# Designing a nanobody against a Faecalibaculum methyltransferase small domain protein

The target is a methyltransferase small domain-containing protein from Faecalibaculum.

Target sequence: MTESGLEKKTGPEMEAEKPLRQDWFLDPDRRIWQQPDHFRFNTDTALLAKFMVIRPGETVIDIGTNNGVLLVYADDSHPAFMTGIELLHEPAQVARLNLSVCRSPWEILEQPVQQVMDRKADVVISNPPYFSLRATDRKTPLTLRQQGRAEFHLTLGELCEAASRFLNDGGRFYLVHRPDRLQEILTVLEKHHLIVKRLQLVYDRRDSLCKSLLVEARKNGRTGGLVMEPPLWIGVAAGDGNEERSGDSGCRLGEPDTLAV

Starting nanobody, numbered sequentially along the chain: EVQLVESGGGLVQPGGSLRLSCAASGSISNFELMAWYRQAPGKGRELVAGILSSGNIVYADSVKGRFTISRDNAKNTLYLQMNSLRPEDTAVYYCAFISSGSRSGRNERYWGQGTLVTVSS

This is the structural model for those sequences.
């Protein structure tokens, strides 16, 4: 258990959670508060951030924003407005902390994505959990970490329905997901009028299986013209997963020796 | 509506101390974040310290161990005790209050007017 630098006498009388810590995300000057006991951004988060394209003046919705890191990253592109949707209160509080220094206007909605009916955007992004807990039933309450990693709130179909509902015509949906779900992903996207236009396969090494799938889909896009981006080969990034490092915590992609873009 | 007024800034030598106060008028019972930010000349505004509604307290790495944030609910006041001040702490310090983003509302950010802290020998 890592000792926190937080002031002891100002702490709450609540059950001891680890203190929030600040980790940088793809740039030493982009520092993001995270709760070590909650879901934390990882390599897929960083891959999605670099893959997505947001232009000045566009509006953005992040479905399942968690600690808001993708919206903080999006702020560098000067969007007109940013909306984060996060069901869980504690991650949403951390998102507000992280977004507090952003230049663009923003909001965090603490509600089920299915209940958000009156928002539109030019870009929708999501880094969804890789597994579903819908079949787990209600015998045991999920930990906050499990809740942040689980699809118990959304199936892929529900995610795509929401993304399609939020998008203006011609808008773009950005998603990172498991490559072994590729057929389902393409089918569900098309069912919801989200036509894949860019796809990128990510590998740890040249001889490894595909690790991650990056997708850009366009609402009501014409079929055909799919761009298969050059594959990415990445090394092990610091700060991916559950490790903590004294004095140098961050998330990098391919520095200095791995990313072929 | 909430109005925030900072006080306690001034000129201090390196190694010195200052205590900033932020008096709030109006209700603060639904805040998500009460915080101090600072902005040095030619730089962006950065978070210095904050109290989340959960009770969690955060500090920027550059001020950990030197600054202490606290609040006095009876006086409706947020404080920042700044010890072991350095020239790089020179900035305008702002008190900020962010209300919750409920289903019917949006996050509202309330800012004070700022108080200047100058640390120079």
């Amino acid at each position: 258990m890592t000792e926190s630098g937080l002031e002891k006498k100002t702490g709450p009388e609540m059950e001891a959670e680890k203190p929030l810590r600040q980790d940088w995300f793809l740039d030493p000057d982009r520092r993001i508060w995270q709760q070590p006991d909650h879901f934390r951004f990882n390599t897929d988060t960083a891959l999605l951030a670099k893959f997505m394209v947001i232009r000045p003046g566009e509006t953005v919705i992040d479905i399942g924003t968690n600690n808001g890191v993708l919206l903080v990253y999006a702020d560098d592109s000067h969007p007109a407005f940013m909306t984060g949707i996060e069901l869980l209160h504690e991650p949403a509080q951390v998102a507000r902390l992280n977004l507090s220094v952003c230049r663009s206007p923003w909001e965090i909605l603490e509600q089920p994505v299915q209940q958000v009916m009156d928002r539109k955007a030019d870009v929708v992004i999501s880094n969804p959990p890789y597994f579903s807990l819908r079949a787990t039933d209600r015998k045991t309450p999920l930990t906050l970490r499990q809740q942040g990693r689980a699809e118990f709130h959304l199936t892929l179909g529900e995610l795509c329905e929401a993304a399609s509902r939020f998008l203006n015509d011609g808008g773009r949906f950005y998603l990172v997901h498991r490559p072994d779900r590729l057929q389902e992903i393409l089918t569900v996207l098309e069912k919801h009028h989200l036509i894949v236009k860019r796809l990128q396969l990510v590998y740890d090494r040249r001889d490894s299986l595909c690790k991650s799938l990056l997708v850009e889909a366009r609402k009501n896009g014409r079929t055909g013209g799919l761009v298969m981006e050059p594959p990415l080969w990445i090394g092990v990034a610091a700060g991916d997963g559950n490790e903590e490092r004294s004095g140098d915590s961050g998330c990098r992609l391919g520095e200095p020796d791995t990313l072929a873009v | 509506e909430v109005q925030l007024v900072e006080s306690g800034g001034g000129l201090v030598q390196p190694g010195g101390s200052l205590r900033l106060s932020c008096a709030a008028s109006g209700s603060i019972s639904n805040f998500e974040l009460m915080a101090w930010y600072r902005q040095a000349p030619g730089k962006g505004r950065e978070l210095v310290a904050g109290i989340l509604s959960s009770g969690n307290i955060v500090y920027a790495d550059s001020v950990k161990g030197r600054f202490t944030i606290s609040r006095d609910n009876a006086k409706n006041t947020l404080y920042l005790q700044m010890n072991s001040l350095r020239p790089e702490d020179t900035a305008v310090y702002y008190c900020a209050f962010i209300s919750s983003g409920s289903r019917s509302g949006r996050n509202e950010r309330y800012w004070g007017q700022g108080t200047l802290v100058t640390v120079s020998s």

Every structure and binding verdict here comes from computation, and none has been measured in an experiment.

1. What happens when the binder's CDR3 receives I98E and N107D? Prediction: the pair is strongly deleterious. In the starting design, Ile98 lies against the target's Ser100 and Trp106, while Asn107 hydrogen bonds to the target's Arg96 and also meets Trp106. The variant has no reliable docked structure. Acids might seem suited to a nearby arginine, but burying charge beside a tryptophan is probably costly.

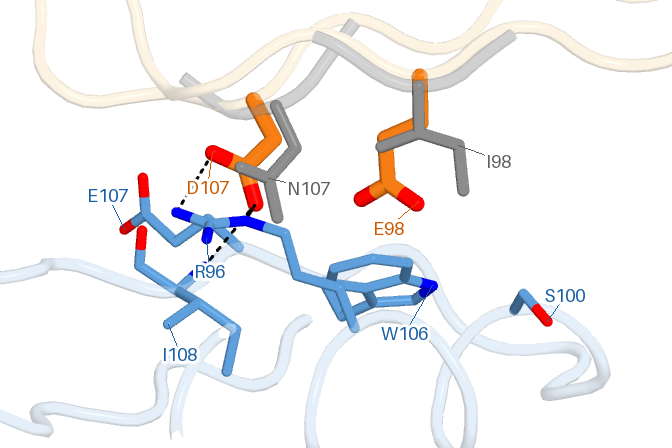
I98E and N107D beside target Arg96, Ser100 and Trp106, with old side chains gray, new ones orange and target residues blue. Each close-up shows one of several predicted models, with close polar atoms joined by dashes; a bond that most other predictions lack is treated as absent in the text.

2. How does S100E, also in CDR3, fare alone? Prediction: it is deleterious. The binder's Ser100 has no consistent target contact, yet with glutamate there the complex can no longer be placed with confidence. The contacts do not explain this loss.

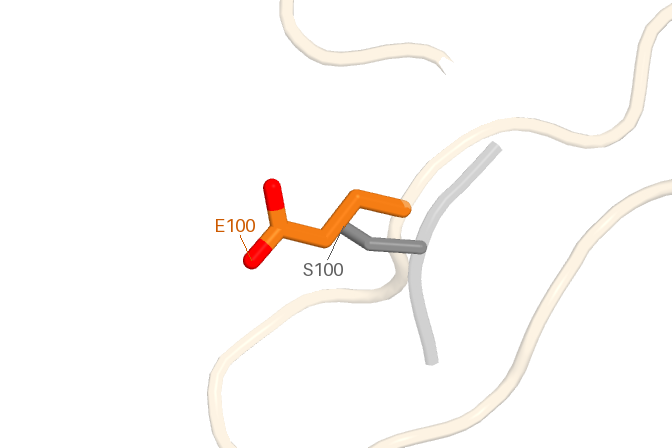
S100E, with no target residue near enough to draw.

3. What about L33F, S53D and G101I, one in each CDR? Prediction: strongly deleterious. The binder's Leu33 rests on Leu97 of a target helix, Ser53 hydrogen bonds to that helix's Gln93, and Gly101 has no regular partner. No dependable pose emerges after the swaps. Crowding, added charge or a stiffer CDR3 could each be responsible.

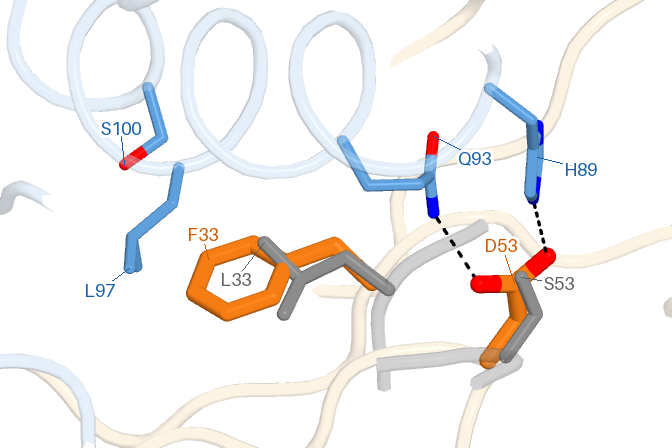
S53D and L33F near target Gln93 and Leu97.

4. Does I57L in CDR2 make a difference? Prediction: the swap is neutral. Neither isomer holds a steady contact with the target. Elsewhere, the binder's Arg109 gains a hydrogen bond to the backbone of target Ser100, while the binder's Asn107 loses its bond to Arg96, perhaps an even trade. The starting sequence remains the working design.

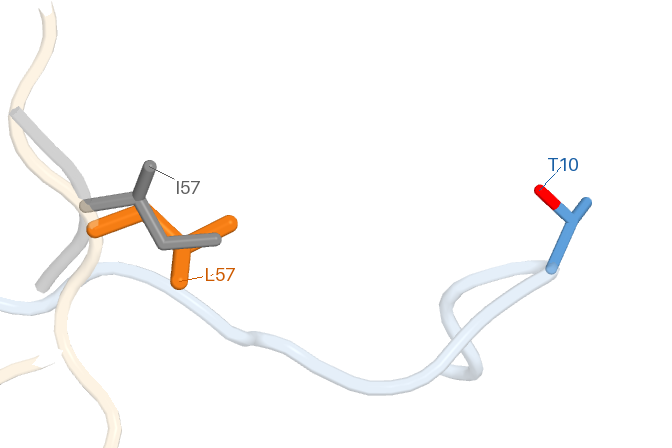
I57L with target Thr10.

5. What do G55V in CDR2 and R109L in CDR3 do together? Prediction: they are beneficial, and this variant becomes the working design. Val55 brushes the target's Glu17, where glycine had no lasting contact. Leu109 gives up arginine's contact with target Trp106 and only grazes target Ser100. The binder also repositions, bringing its Leu52 against target Leu97. That hydrophobic pairing may explain the gain, though neither swap can be credited separately.

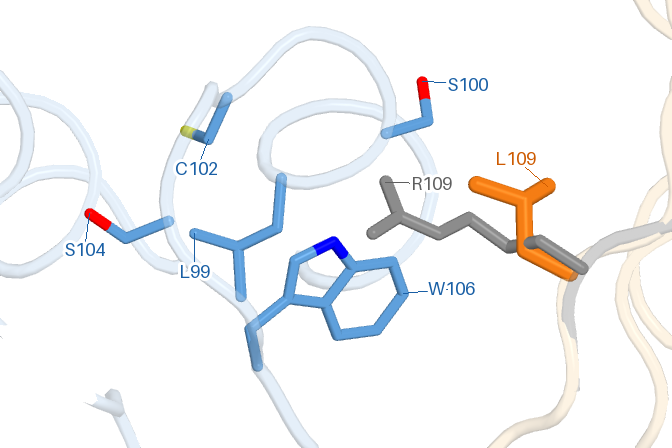
R109L near target Ser100 and Trp106.

6. Where do E32D, L33F and L52G lead? Prediction: the combination is strongly deleterious and leaves the binding mode uncertain. In the working design, Glu32 lightly contacts target His89, Gln93 and Arg96, and Leu33 meets Leu97. The binder's Leu52 covers Gln93, Val94 and Leu97, with a backbone hydrogen bond to Gln93. Glycine removes that whole side chain, a plausible cause, although L33F also appeared in an earlier losing variant.

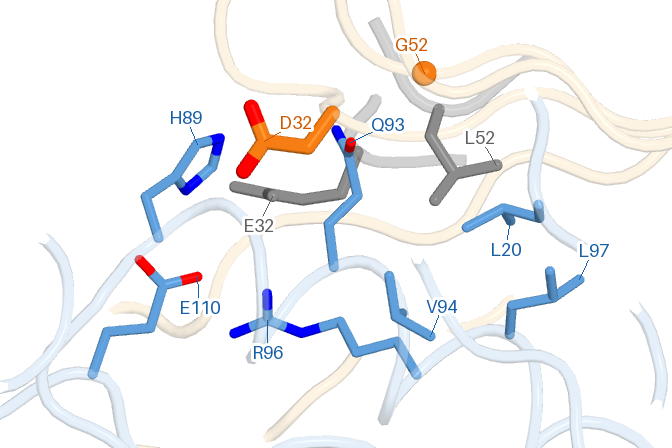
E32D and L52G around target His89, Gln93, Val94 and Leu97.

7. How does V58I in CDR2 compare? Prediction: neutral, so valine stays. Both side chains sit against the hydrophobic patch formed by the target's Leu20, Trp33 and Leu97. The pose adjusts, but the extra carbon finds no new partner.

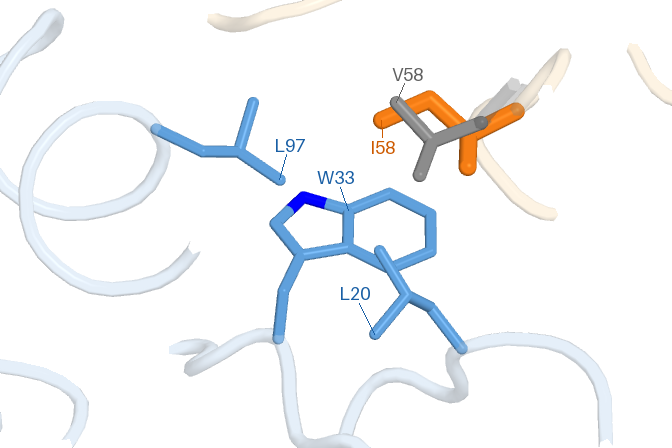
V58I against target Leu20, Trp33 and Leu97.

8. And L33I in CDR1? Prediction: this swap is beneficial and joins the working design. Leucine contacted only target Leu97, whereas isoleucine reaches Gln93 and Arg96 too. As the pose shifts, the binder's Ile98 moves from target Trp106 to Arg96. Isoleucine branches closer to the backbone, which seems to fit this helix face better with no change in size.

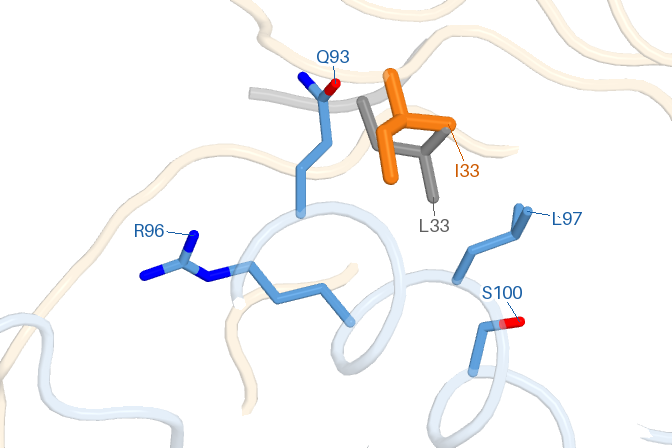
L33I beside target Gln93, Arg96 and Leu97.

9. What follows from combining I57L, I98L and L109R? Prediction: a strongly deleterious result. The binder's position 57 still has no stable contact. Leu98 leaves target Arg96 for Ser100 and Trp106, and the restored Arg109 returns to Trp106 as the binder shifts. These look like reasonable contacts, and they do not account for so large a drop.

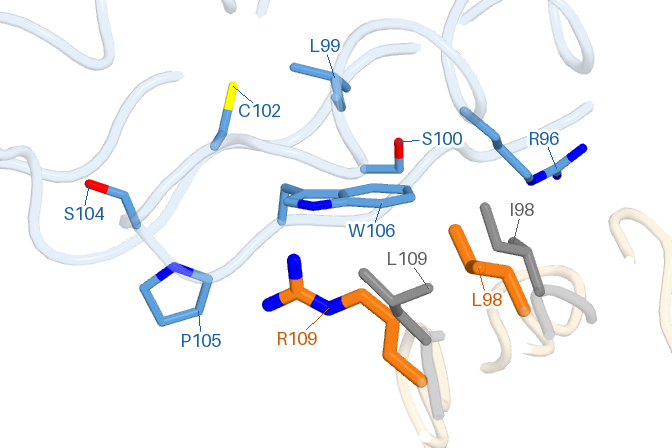
L109R and I98L near target Arg96, Ser100 and Trp106.

10. What is the effect of E32F with S104T? Prediction: the two are strongly deleterious, with no trustworthy complex. The binder's Glu32 had a backbone hydrogen bond to target Gln93, while Ser104 just skimmed target Arg119. Phenylalanine removes a like-charge pairing with the target's Glu110, but a bulky ring may suit these polar surroundings poorly. The threonine could also contribute.

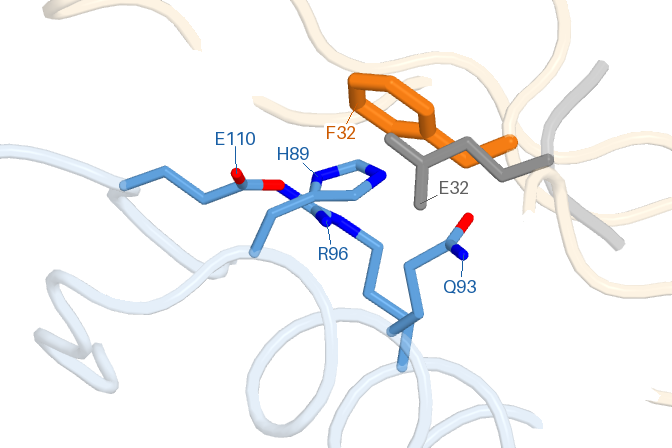
E32F among target His89, Gln93, Arg96 and Glu110.

11. Does N56S in CDR2 change the picture? Prediction: it is neutral and is not kept. Asparagine makes only glancing contact with the target's Gln35, and the shorter serine loses it. That touch apparently contributes little in this design.

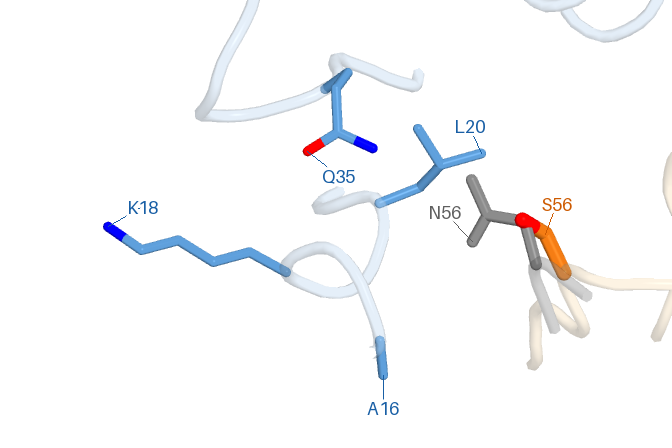
N56S near target Leu20 and Gln35.

12. How do S53H, I98Y and S99K fare as a set? Prediction: they are strongly deleterious. Beforehand, the binder's Ser53 hydrogen bonds to target Gln93, Ile98 leans on Arg96, and Ser99 grazes that same arginine. Afterward, the docking is unresolved. All three swaps add bulk by the helix, and lysine brings positive charge near Arg96, so crowding and repulsion are both plausible.

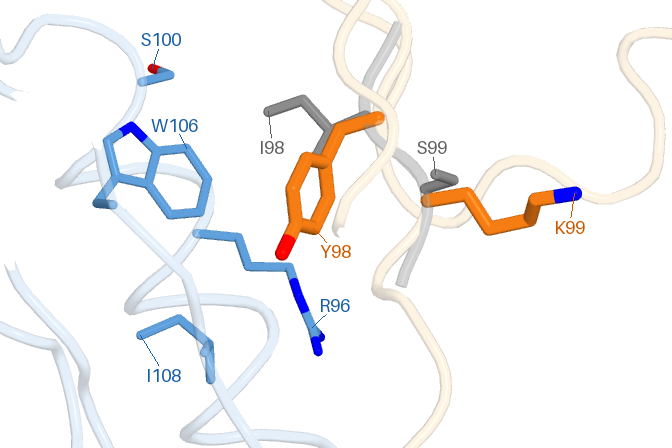
I98Y and S99K laid onto the earlier design's pose, near target Arg96, Ser100 and Trp106.

13. What about L52I, N56I and S102K? Prediction: this variant is deleterious. The binder's Ile52 keeps leucine's contacts with target Gln93 and Leu97, and Ile56 trades a faint touch on Gln35 for one on Leu20. Lys102 loses serine's slight contacts with target Glu107, Leu109 and Arg119. The pose moves and the binder's Ile98 comes off Arg96, which may be part of the cost.

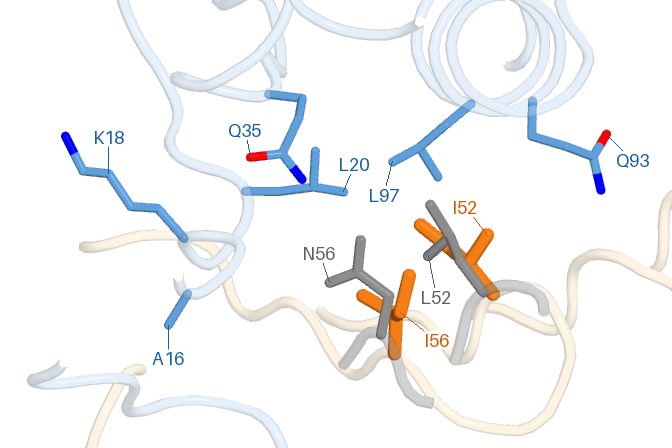
L52I and N56I with target Leu20, Gln35, Gln93 and Leu97.

14. What happens with V58G, I98L and L109R? Prediction: the set is beneficial and becomes the working design. Gly58 only skims target Leu20 and Trp33, where valine sat firmly. Leu98 lightly touches target Arg96 and Ser100, and Arg109 regains Trp106. In the shifted pose, the binder's Glu32 hydrogen bonds to His89 and its Leu52 adds Leu20 and Val94, although Ile33 loses Leu97. Variant 9 had the same CDR3 swaps with I57L instead of V58G, which suggests that shrinking position 58 may let CDR2 settle differently.

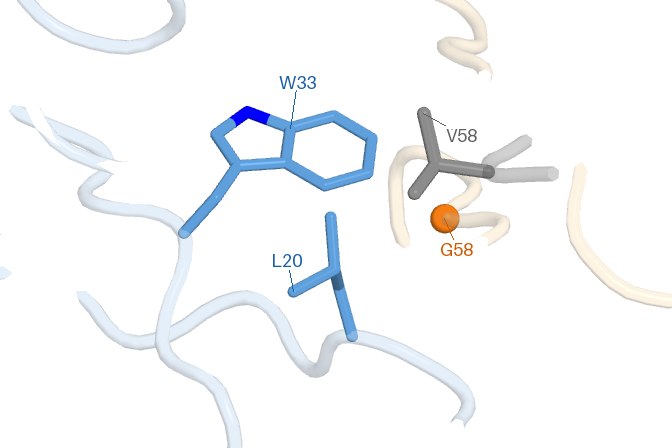
V58G beside target Leu20 and Trp33.

15. How do G58T, G101P and N107A compare? Prediction: strongly deleterious, with no convincing pose. The binder's Gly101 backbone and Asn107 both hydrogen bond to target Arg96 in the working design. Proline constrains that backbone and alanine removes the amide, so the hold on Arg96 probably suffers. Threonine also restores bulk beside target Leu20 and Trp33.

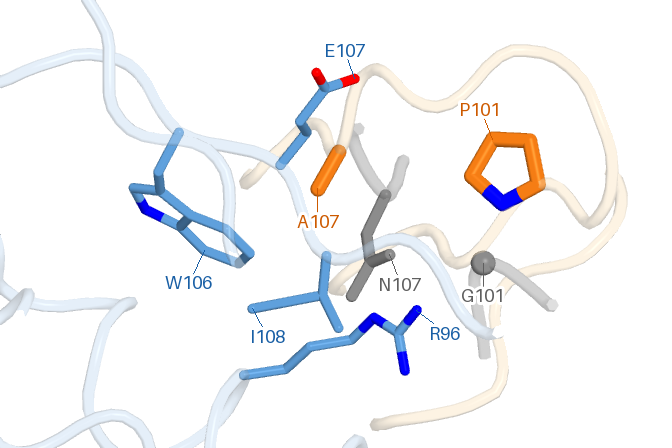
N107A and G101P near target Arg96 and Trp106.

16. What comes of E32T, G58I and G105Y? Prediction: together they are strongly deleterious, and the binder's placement becomes unclear. Its Glu32 had hydrogen bonded to target His89 and Gln93, which the shorter threonine may not reach. Gly58 lay by target Leu20 and Trp33, and Gly105 skimmed target Glu107, Ile108 and Leu109. Large side chains may not fit at either glycine.

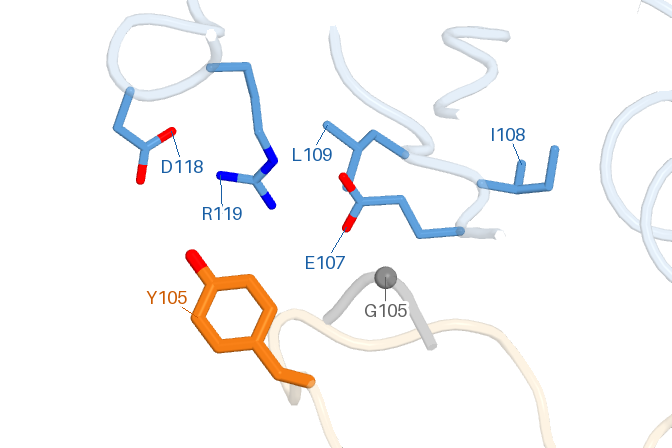
G105Y laid onto the earlier design's pose, near target Glu107, Ile108 and Leu109.

17. What do G58S and Y59M do in CDR2? Prediction: the pair is strongly deleterious. Ser58 contacts target Leu20 and Trp33 more fully than glycine, while Met59 keeps tyrosine's light touch on Trp33 but loses Gln22. Hydrogen bonds from the binder's Asn56 to Gln35 and Asp61 to Gln22 disappear. A hydroxyl may suit this hydrophobic patch poorly, or the tyrosine may have supported the loop.

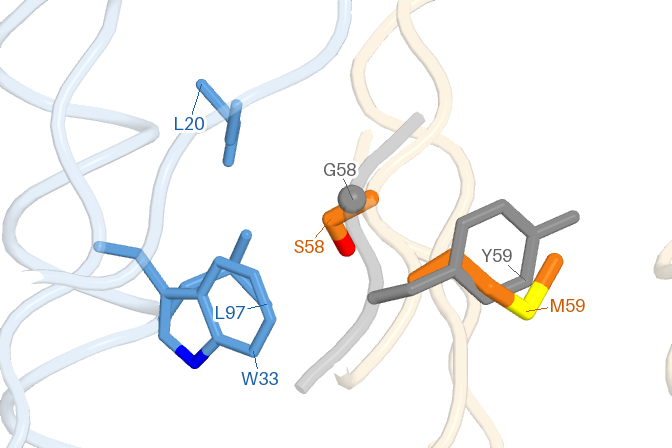
G58S and Y59M near target Leu20, Trp33 and Leu97.

The best design overall is variant 14, which carries L33I, G55V, V58G and I98L, with Arg109 back in place. It is predicted to be a large improvement on the start, with a confidently modelled interface.

Final sequence: EVQLVESGGGLVQPGGSLRLSCAASGSISNFEIMAWYRQAPGKGRELVAGILSSVNIGYADSVKGRFTISRDNAKNTLYLQMNSLRPEDTAVYYCAFLSSGSRSGRNERYWGQGTLVTVSS

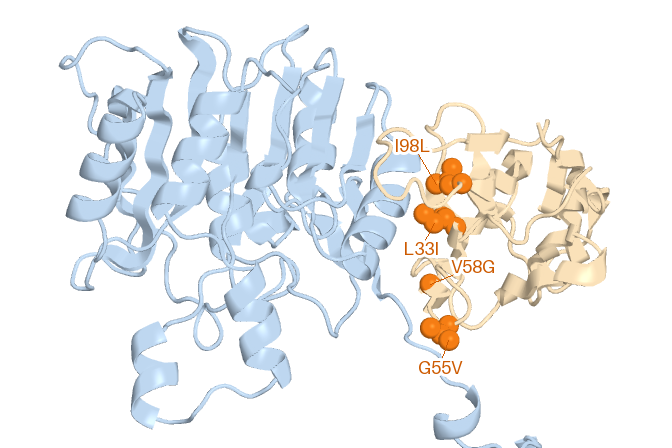
The final complex, with the target pale blue, the binder pale orange and side chains that differ from the start as orange spheres.

The predictions favor a binder that covers the target helix from His89 to Val101 with aliphatic side chains and well-placed hydrogen bonds. The binder's Ile33 fits against Gln93 and Arg96, with the clearest single-swap support, and Leu52 bridges Leu20, Gln93, Val94 and Leu97. Its Glu32 supplies a long polar side chain for His89 and Gln93. Target Arg96 takes hydrogen bonds from Asn107 and the binder's backbone at Ser100 and Gly101, while Arg109 lies against target Trp106.

In CDR2, the favored arrangement has Val55 on target Ala16, Asn56 bonded to Gln35, the backbone of Ile57 paired with Leu20, and glycine at 58, at least alongside Leu98 and Arg109. Framework residues contribute too, though none was varied: Tyr37 meets target Ser100 and Val101, Leu47 covers Trp33 and Leu97, and Asp61 forms a salt bridge with Arg31.

The predictions disfavor glutamate at binder position 100. They also go against variants that put aromatic rings at 32, 33 or 98, add charge at 53, 98, 99 or 107, remove Leu52's side chain or replace CDR3 glycines. Those swaps all came in combinations, so their individual costs remain uncertain.